Client: This site on tRNA dimethylallyltransferase from Clostridia mixes exposed hydrophobic side chains with many arginines and lysines. How does a 66-residue minibinder satisfy both grease and positive charge?

The target is: MKKIPIIILTGPTAVGKTNLSIDLAKELNAEIISADSMQIYKYMDIGSAKVTEEETQGVKHYLVDEVTPDYVFSVSEFQKRADDYIQKINKDNKKVLVTGGTGLYLNSLIYDMDFAKSDANNELREKLRIELEENGIDYMHNKLKELDPEAADRIHKNNTKRVIRALEVCLSGEKMNDFSKDLKFNEKYNPIIIVLNRERNHLYERINKRVDIMMDNGLIDEVKNLLKMGYTKDMISMQGIGYKEIIKYLDGEYTLDEAIDIIKRDSRRYAKRQLTWFRRYDDAKWFNLDEYSDSQVLKNDIIMHIEKML

The starting binder is: MSEDEQVTLEEFIERVEKLQEGPLDEEEKKEYAEVYNANPELVTPGNVEAAILFYFFVLMGEYSFF

This is the structural model for those sequences.
Amino acid sequence: MKKIPIIILTGPTAVGKTNLSIDLAKELNAEIISADSMQIYKYMDIGSAKVTEEETQGVKHYLVDEVTPDYVFSVSEFQKRADDYIQKINKDNKKVLVTGGTGLYLNSLIYDMDFAKSDANNELREKLRIELEENGIDYMHNKLKELDPEAADRIHKNNTKRVIRALEVCLSGEKMNDFSKDLKFNEKYNPIIIVLNRERNHLYERINKRVDIMMDNGLIDEVKNLLKMGYTKDMISMQGIGYKEIIKYLDGEYTLDEAIDIIKRDSRRYAKRQLTWFRRYDDAKWFNLDEYSDSQVLKNDIIMHIEKML
Amino acid sequence: MSEDEQVTLEEFIERVEKLQEGPLDEEEKKEYAEVYNANPELVTPGNVEAAILFYFFVLMGEYSFF
């Protein structure tokens, strides 16, 4: 079967992906799949910088507003839904434009990754404790011996705390492979990776300004409304940057100024980590938006690159 | 020998700075120390770069492994 082209438009938070993605989608006759870990959640609009219906200009977006905030949305769920949407878009003879900055989500499409084994990671220690209770110390120590014989030789089977800790390390090491450079490319797709960037200080100014705009647009009221609907601070969605800090402000743990400063700081740190992640894409074409005074020239250069790679 | 030994917190921090091509400030170092100290044996000489990238997701609040 011929590989399906997937055009990936990525970049750090606040770089300016949204308007460009719409313009590209219209010119390429594409539909957009969002690779953003927060935009999937209904009702969480301001703090996720979600595209408005007007801003879409009629371009179809997938993986935006598809689940409620109490839904545990994982990279495994992203991969499954995105794969289905890619098939649908391709069958309609349209291009696939993946836009967003969540690097693990991008990797789940670029590389051959099987997240079904990984979905239960958050409770690994508790699963191992239950397994110990159900199967006994000999079973657990033999499990360790299969995974790390040298650790099994060092650690006596009766020292169950150390056996469980060693098993955590071994099994977590398998999860670390999802973050390795040794990943095999996904044979279903031909990824065309475009990374948008700006000079670092300019990017940070844009991040800080966007947080101020979110506050002016009603982020506090958005968080209050989420809490009134019954969504709680322990939900993964509610732990996102912007949401957790406003909850701490509302709980009295932060002053408002502290909450805003921390949101800005953590957003800048998030962008730095995103850029470190994207530098690992050897085949990516980078565009520095600060080198462009005319957005049409930028768009045309990106389209020229995409068409060359198709 | 040394490949079987634990990567120290100091070595881990140095590798984070190298990977991101820039220094960590003191608050960032505290964040990385916290995730490192939760399970120091998770970081091995053979997986240190992958562990750093995994912790990027933990620190970004997009996934918890622990």

Consultant: It starts with helix 3 against the hydrophobic surface and acidic residues in and around helix 2 facing the charges. All structures and effects of changes here are computed predictions, not measurements. Each design is compared with the baseline, the best one so far.

Client: Binder Gln20, in helix 1, rests against target Lys272 and makes a backbone hydrogen bond to Arg279. Should Gln20Leu be avoided?

Consultant: Not necessarily; it's predicted to be neutral. The binder shifts, leucine meets target Lys272 and Arg273, and binder Leu19 gains a backbone hydrogen bond to target Thr276. That may offset the lost Arg279 bond. Gln20 stays.

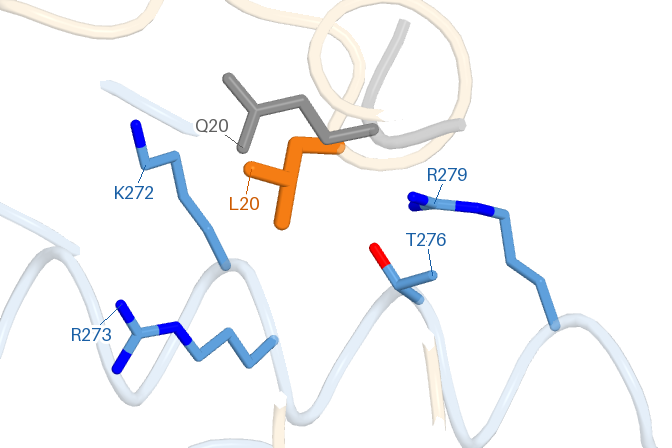
Gln20Leu beside target Lys272, Arg273, Thr276 and Arg279, with the old side chain gray, the new one orange and target residues blue. Throughout, dashed lines are the polar contacts of just the one model drawn; some don't hold up in repeat predictions, and the text doesn't count them.

Client: The binder's last residue, Phe66, only grazes target Asn122. Is Phe66Glu favourable?

Consultant: Neither favourable nor harmful, as modelled. Glutamate merely brushes target Ala120, so neither side chain seems to contribute much here. The baseline stands.

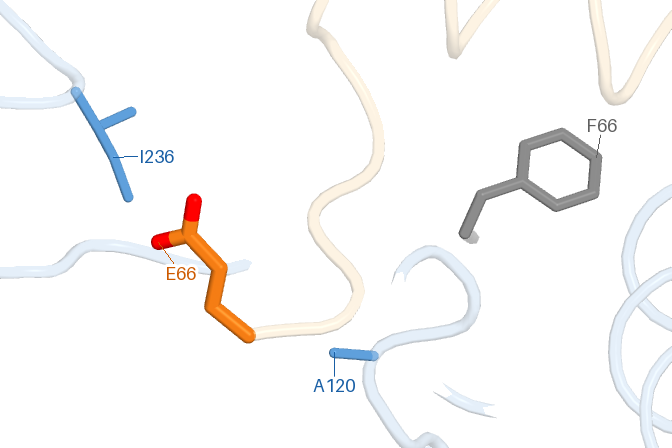
Phe66Glu near target Ala120 and Ile236, with the old binder laid onto the new pose.

Client: Binder Phe54, in helix 3, lies against target Met176 and Phe179. Give me a call on Phe54Met: keep, cut, or indifferent?

Consultant: Keep; predicted binding improves, making this the baseline. Methionine holds both partners while the pose shifts, bringing binder Tyr63 onto target Phe179 and parting binder Glu27 from target Arg265. A flexible hydrophobic chain may fit here more easily than a rigid ring.

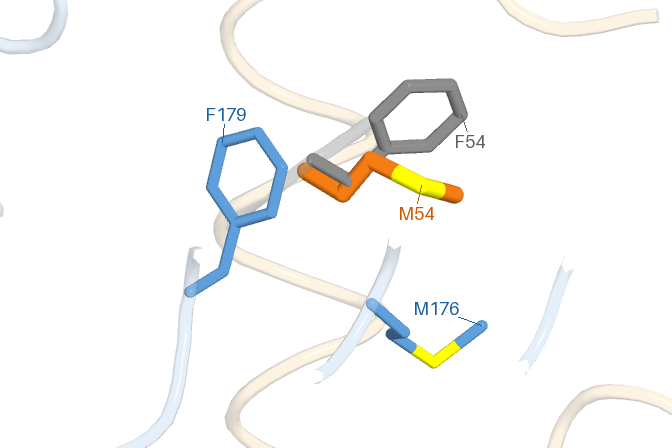
Phe54Met with target Met176 and Phe179.

Client: In the same helix, Phe57 contacts target Gly103, Leu104, Phe179 and Trp277. Should Phe57Arg be avoided?

Consultant: Yes, predicted binding drops. Arginine scarcely reaches target Leu104, and as the binder moves, its Glu62 loses target Ser37 and its Tyr63 loses target Leu104. A positive charge probably suits this hydrophobic patch poorly.

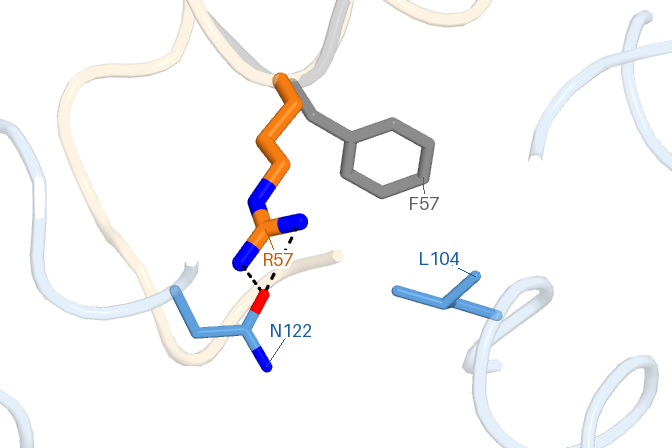
Phe57Arg near target Leu104 and Asn122, with the old binder laid onto the new pose.

Client: Binder Glu28, in helix 2, leans on target Arg269 and forms a salt bridge with Lys272. Is Glu28Ser favourable?

Consultant: No, it's predicted to be unfavourable. Serine hydrogen-bonds to target Arg269 but gives up the salt bridge, and binder Gln20 loses its hold too. Despite gains elsewhere, the site seems to need glutamate's reach and charge, so Glu28 stays.

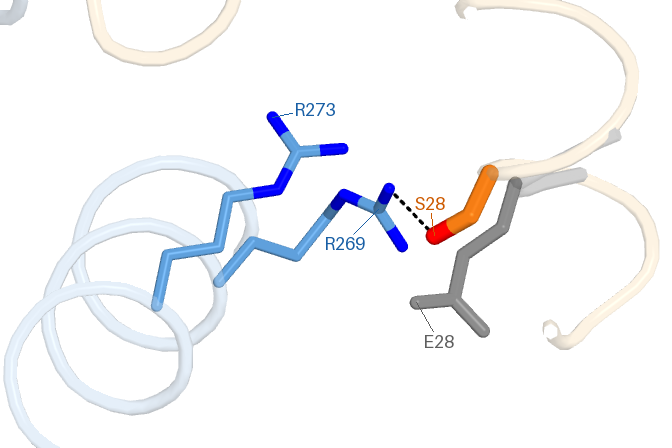
Glu28Ser near target Arg269 and Arg273, with the old binder laid onto the new pose.

Client: Back in helix 3, binder Leu53 touches target Phe179, Trp277 and Arg280. Leu53Phe: keep, cut, or indifferent?

Consultant: Keep; modelled binding improves, and this becomes the baseline. The ring sits against target Thr276, Trp277 and Arg280, although binder Gln20 loses its bond to target Arg279. A broad aromatic face plausibly suits the flat tryptophan and arginine groups better than leucine does.

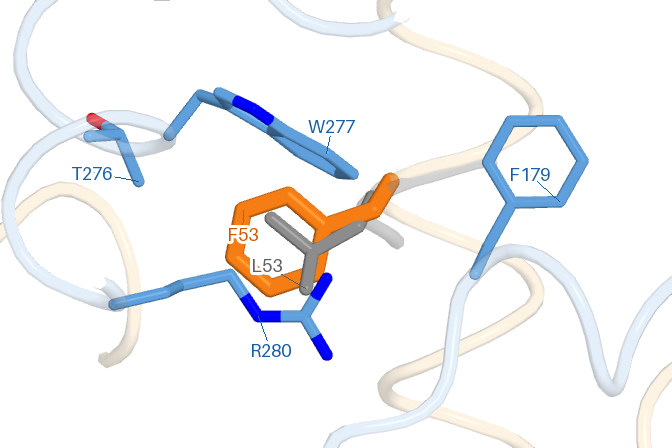
Leu53Phe among target Phe179, Thr276, Trp277 and Arg280.

Client: Glu21, in a binder loop, forms a salt bridge with target Arg279. Should Glu21Gln be avoided?

Consultant: Not necessarily; computed binding is about level. Glutamine still lies against that arginine, suggesting that this charge pair adds little. The baseline keeps Glu21.

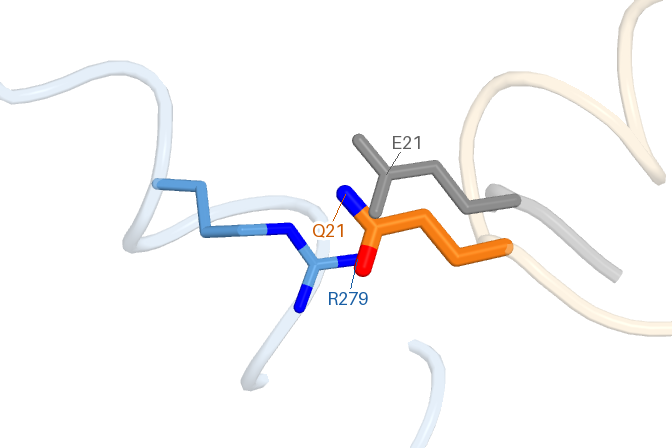
Glu21Gln beside target Arg279.

Client: Binder loop residues Pro23 and Asn47 skim target Lys272 and Met176, respectively. In helix 3, Glu49 pairs with target Arg280, and Ala51 touches target Met176. Is Pro23Phe + Asn47His + Glu49Pro + Ala51Glu favourable?

Consultant: No, predicted binding is far worse. No reliable bound arrangement emerges, so contacts cannot explain it. Proline removes a charge and could disturb the helix, while glutamate would put a charge beside methionine, but no single change can be blamed.

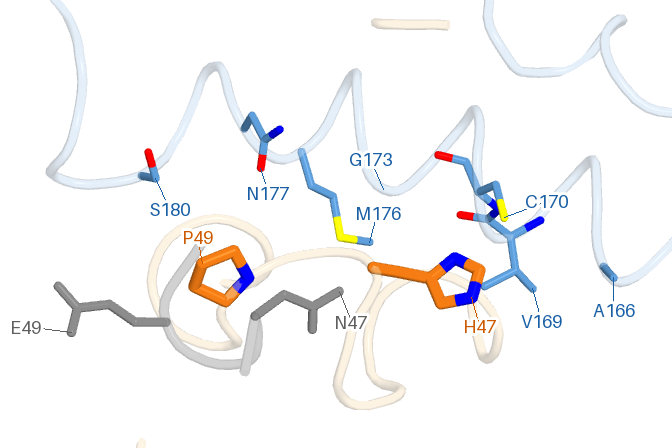
Asn47His + Glu49Pro laid onto the earlier pose, near target Val169, Met176 and Ser180.

Client: Besides those contacts of Glu49 and Ala51, helix 3 sets Ala50 against target Phe179 and Ser180, and Leu59 against target Arg273. What's your call on Glu49Asp + Ala50Val + Ala51Arg + Leu59Met?

Consultant: Cut; expected binding falls sharply, again without a trustworthy pose. Enlarging the alanines may keep the helix from lying close, though the shorter acid or the methionine could also matter.

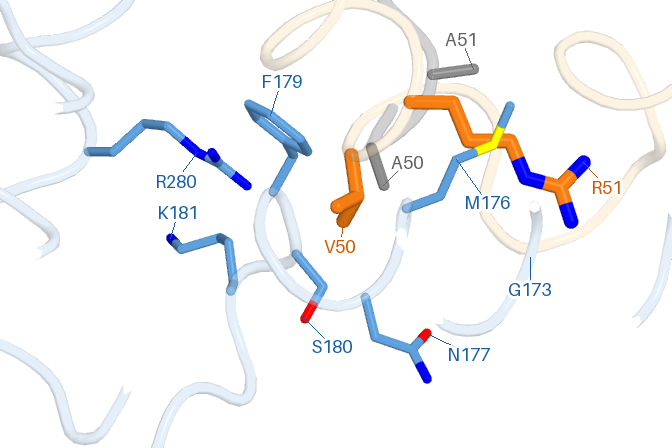
Ala50Val + Ala51Arg laid onto the earlier pose, near target Met176, Phe179, Ser180 and Arg280.

Client: Binder loop residue Leu42 contacts target Val169, Ser172 and Met176. Should Leu42Tyr be avoided?

Consultant: Not necessarily; the prediction is neutral. Tyrosine retains target Val169 and Ser172 and hydrogen-bonds to Glu168, but leaves Met176, which binder Ala50 now touches. It looks like an even trade, and Leu42 stays.

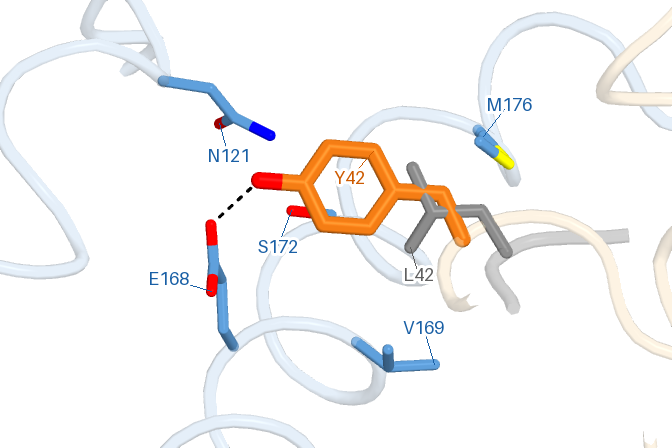
Leu42Tyr with target Glu168, Val169, Ser172 and Met176.

Client: Binder Phe53 sits against target Thr276, Trp277 and Arg280. Is Phe53Tyr favourable?

Consultant: No, modelled binding weakens. Tyrosine adds target Phe179 and a hydrogen bond to the Thr276 backbone, but the binder shifts, exchanging contacts elsewhere. Accommodating the hydroxyl may cost more than its bond returns; the contacts alone don't settle it.

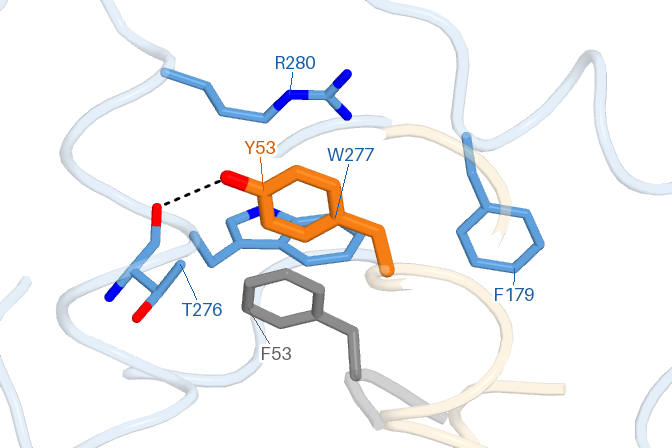
Phe53Tyr among target Phe179, Thr276, Trp277 and Arg280.

Client: Next to it, binder Met54 touches target Met176 and Phe179. Met54Leu: keep, cut, or indifferent?

Consultant: Cut; predicted binding worsens. Leucine holds both partners and adds target Ser172, but the pose moves and salt bridges rearrange. Since methionine also beats phenylalanine, its unbranched, adaptable shape probably matters beyond simple hydrophobicity.

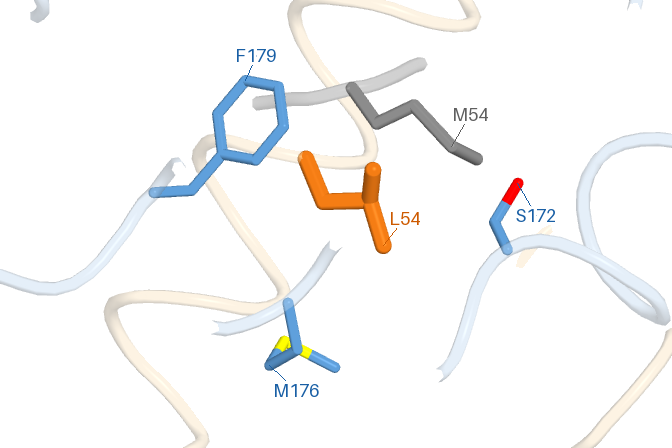
Met54Leu with target Ser172, Met176 and Phe179.

Client: Binder loop residues Glu21 and Glu41 form salt bridges with target Arg279 and Arg165, respectively. Binder Leu59 touches target Arg273, and the tail's Tyr63 meets target Leu104 and Phe179. Should Glu21Gln + Glu41Asp + Leu59Ala + Tyr63Trp be avoided?

Consultant: Yes, computed binding drops. Both bridges go, though glutamine still touches target Arg279. Aspartate only grazes target Val169, alanine hardly reaches Arg273, and tryptophan moves to Ile236. Binder Glu31 and Tyr32 also lose their bonds to target Arg273. Uncovering that arginine may be costly, but only Glu21Gln has a result of its own, and it is neutral.

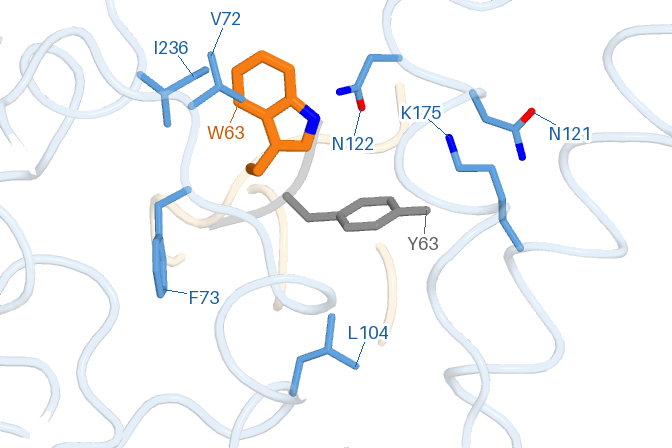
Tyr63Trp with target residues including Phe73, Leu104 and Ile236.

Client: In helix 3, binder Tyr55 has no lasting target contact, while Phe57 meets target Gly103, Leu104, Phe179 and Trp277. In the binder's tail, Phe65 touches target Ser172 and Phe66 brushes target Asn122. Is Tyr55Phe + Phe57Ala + Phe65Leu + Phe66Glu favourable?

Consultant: Yes, it's predicted to be favourable, and all four enter the baseline. Binder Phe55 remains free of steady contact, Ala57 retains target Phe179 and Trp277, and binder Phe56 gains that tryptophan. Binder Leu65 and Glu66 make backbone hydrogen bonds to target Arg125, and Glu66 pairs with target Arg165. Anchoring the tail may help, but Phe66Glu alone is neutral on an earlier baseline, so credit belongs to the set.

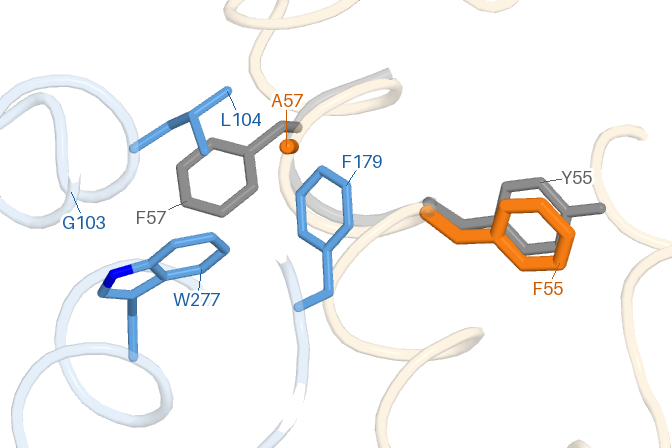
Phe57Ala + Tyr55Phe with target Gly103, Leu104, Phe179 and Trp277.

Client: Which design is best overall?

Consultant: That one, predicted to bind far better than the start, with a confidently modelled interface. It carries Leu53Phe + Phe54Met + Tyr55Phe + Phe57Ala + Phe65Leu + Phe66Glu.

Its sequence is: MSEDEQVTLEEFIERVEKLQEGPLDEEEKKEYAEVYNANPELVTPGNVEAAIFMFFAVLMGEYSLE

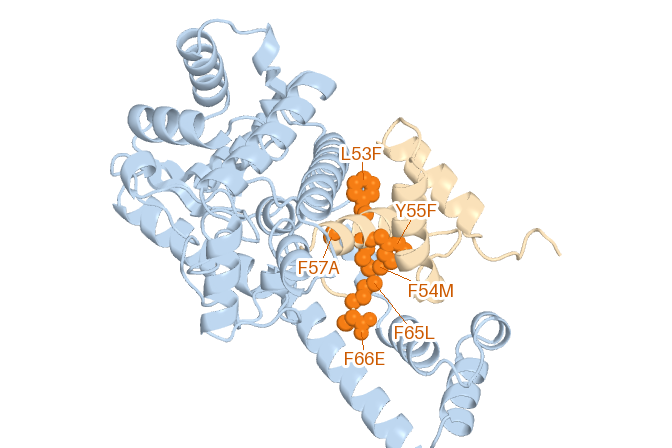
The final complex, with the target pale blue, the binder pale orange and side chains that differ from the start as orange spheres.

Client: So what does this target want from a binder?

Consultant: The predictions favour a hydrophobic helix face across target Met176, Phe179 and Trp277. On the binder, that means phenylalanine at 53, flexible methionine at 54 and a nonpolar residue at 57, where alanine suffices alongside its companion changes. Positions 50 and 51 probably do best small, though that evidence comes from combined changes.

Around this core, they favour acids facing the target's positive charges: binder Glu28 at target Lys272 most clearly, with Glu31, Glu49 and Glu66 also forming salt bridges. Binder Tyr32, Phe56, Leu59 and Met60 help surround target Arg273. They argue against serine at binder position 28, tyrosine at 53, leucine or phenylalanine at 54 and arginine at 57, and against assuming that an extra hydrogen bond improves the fit.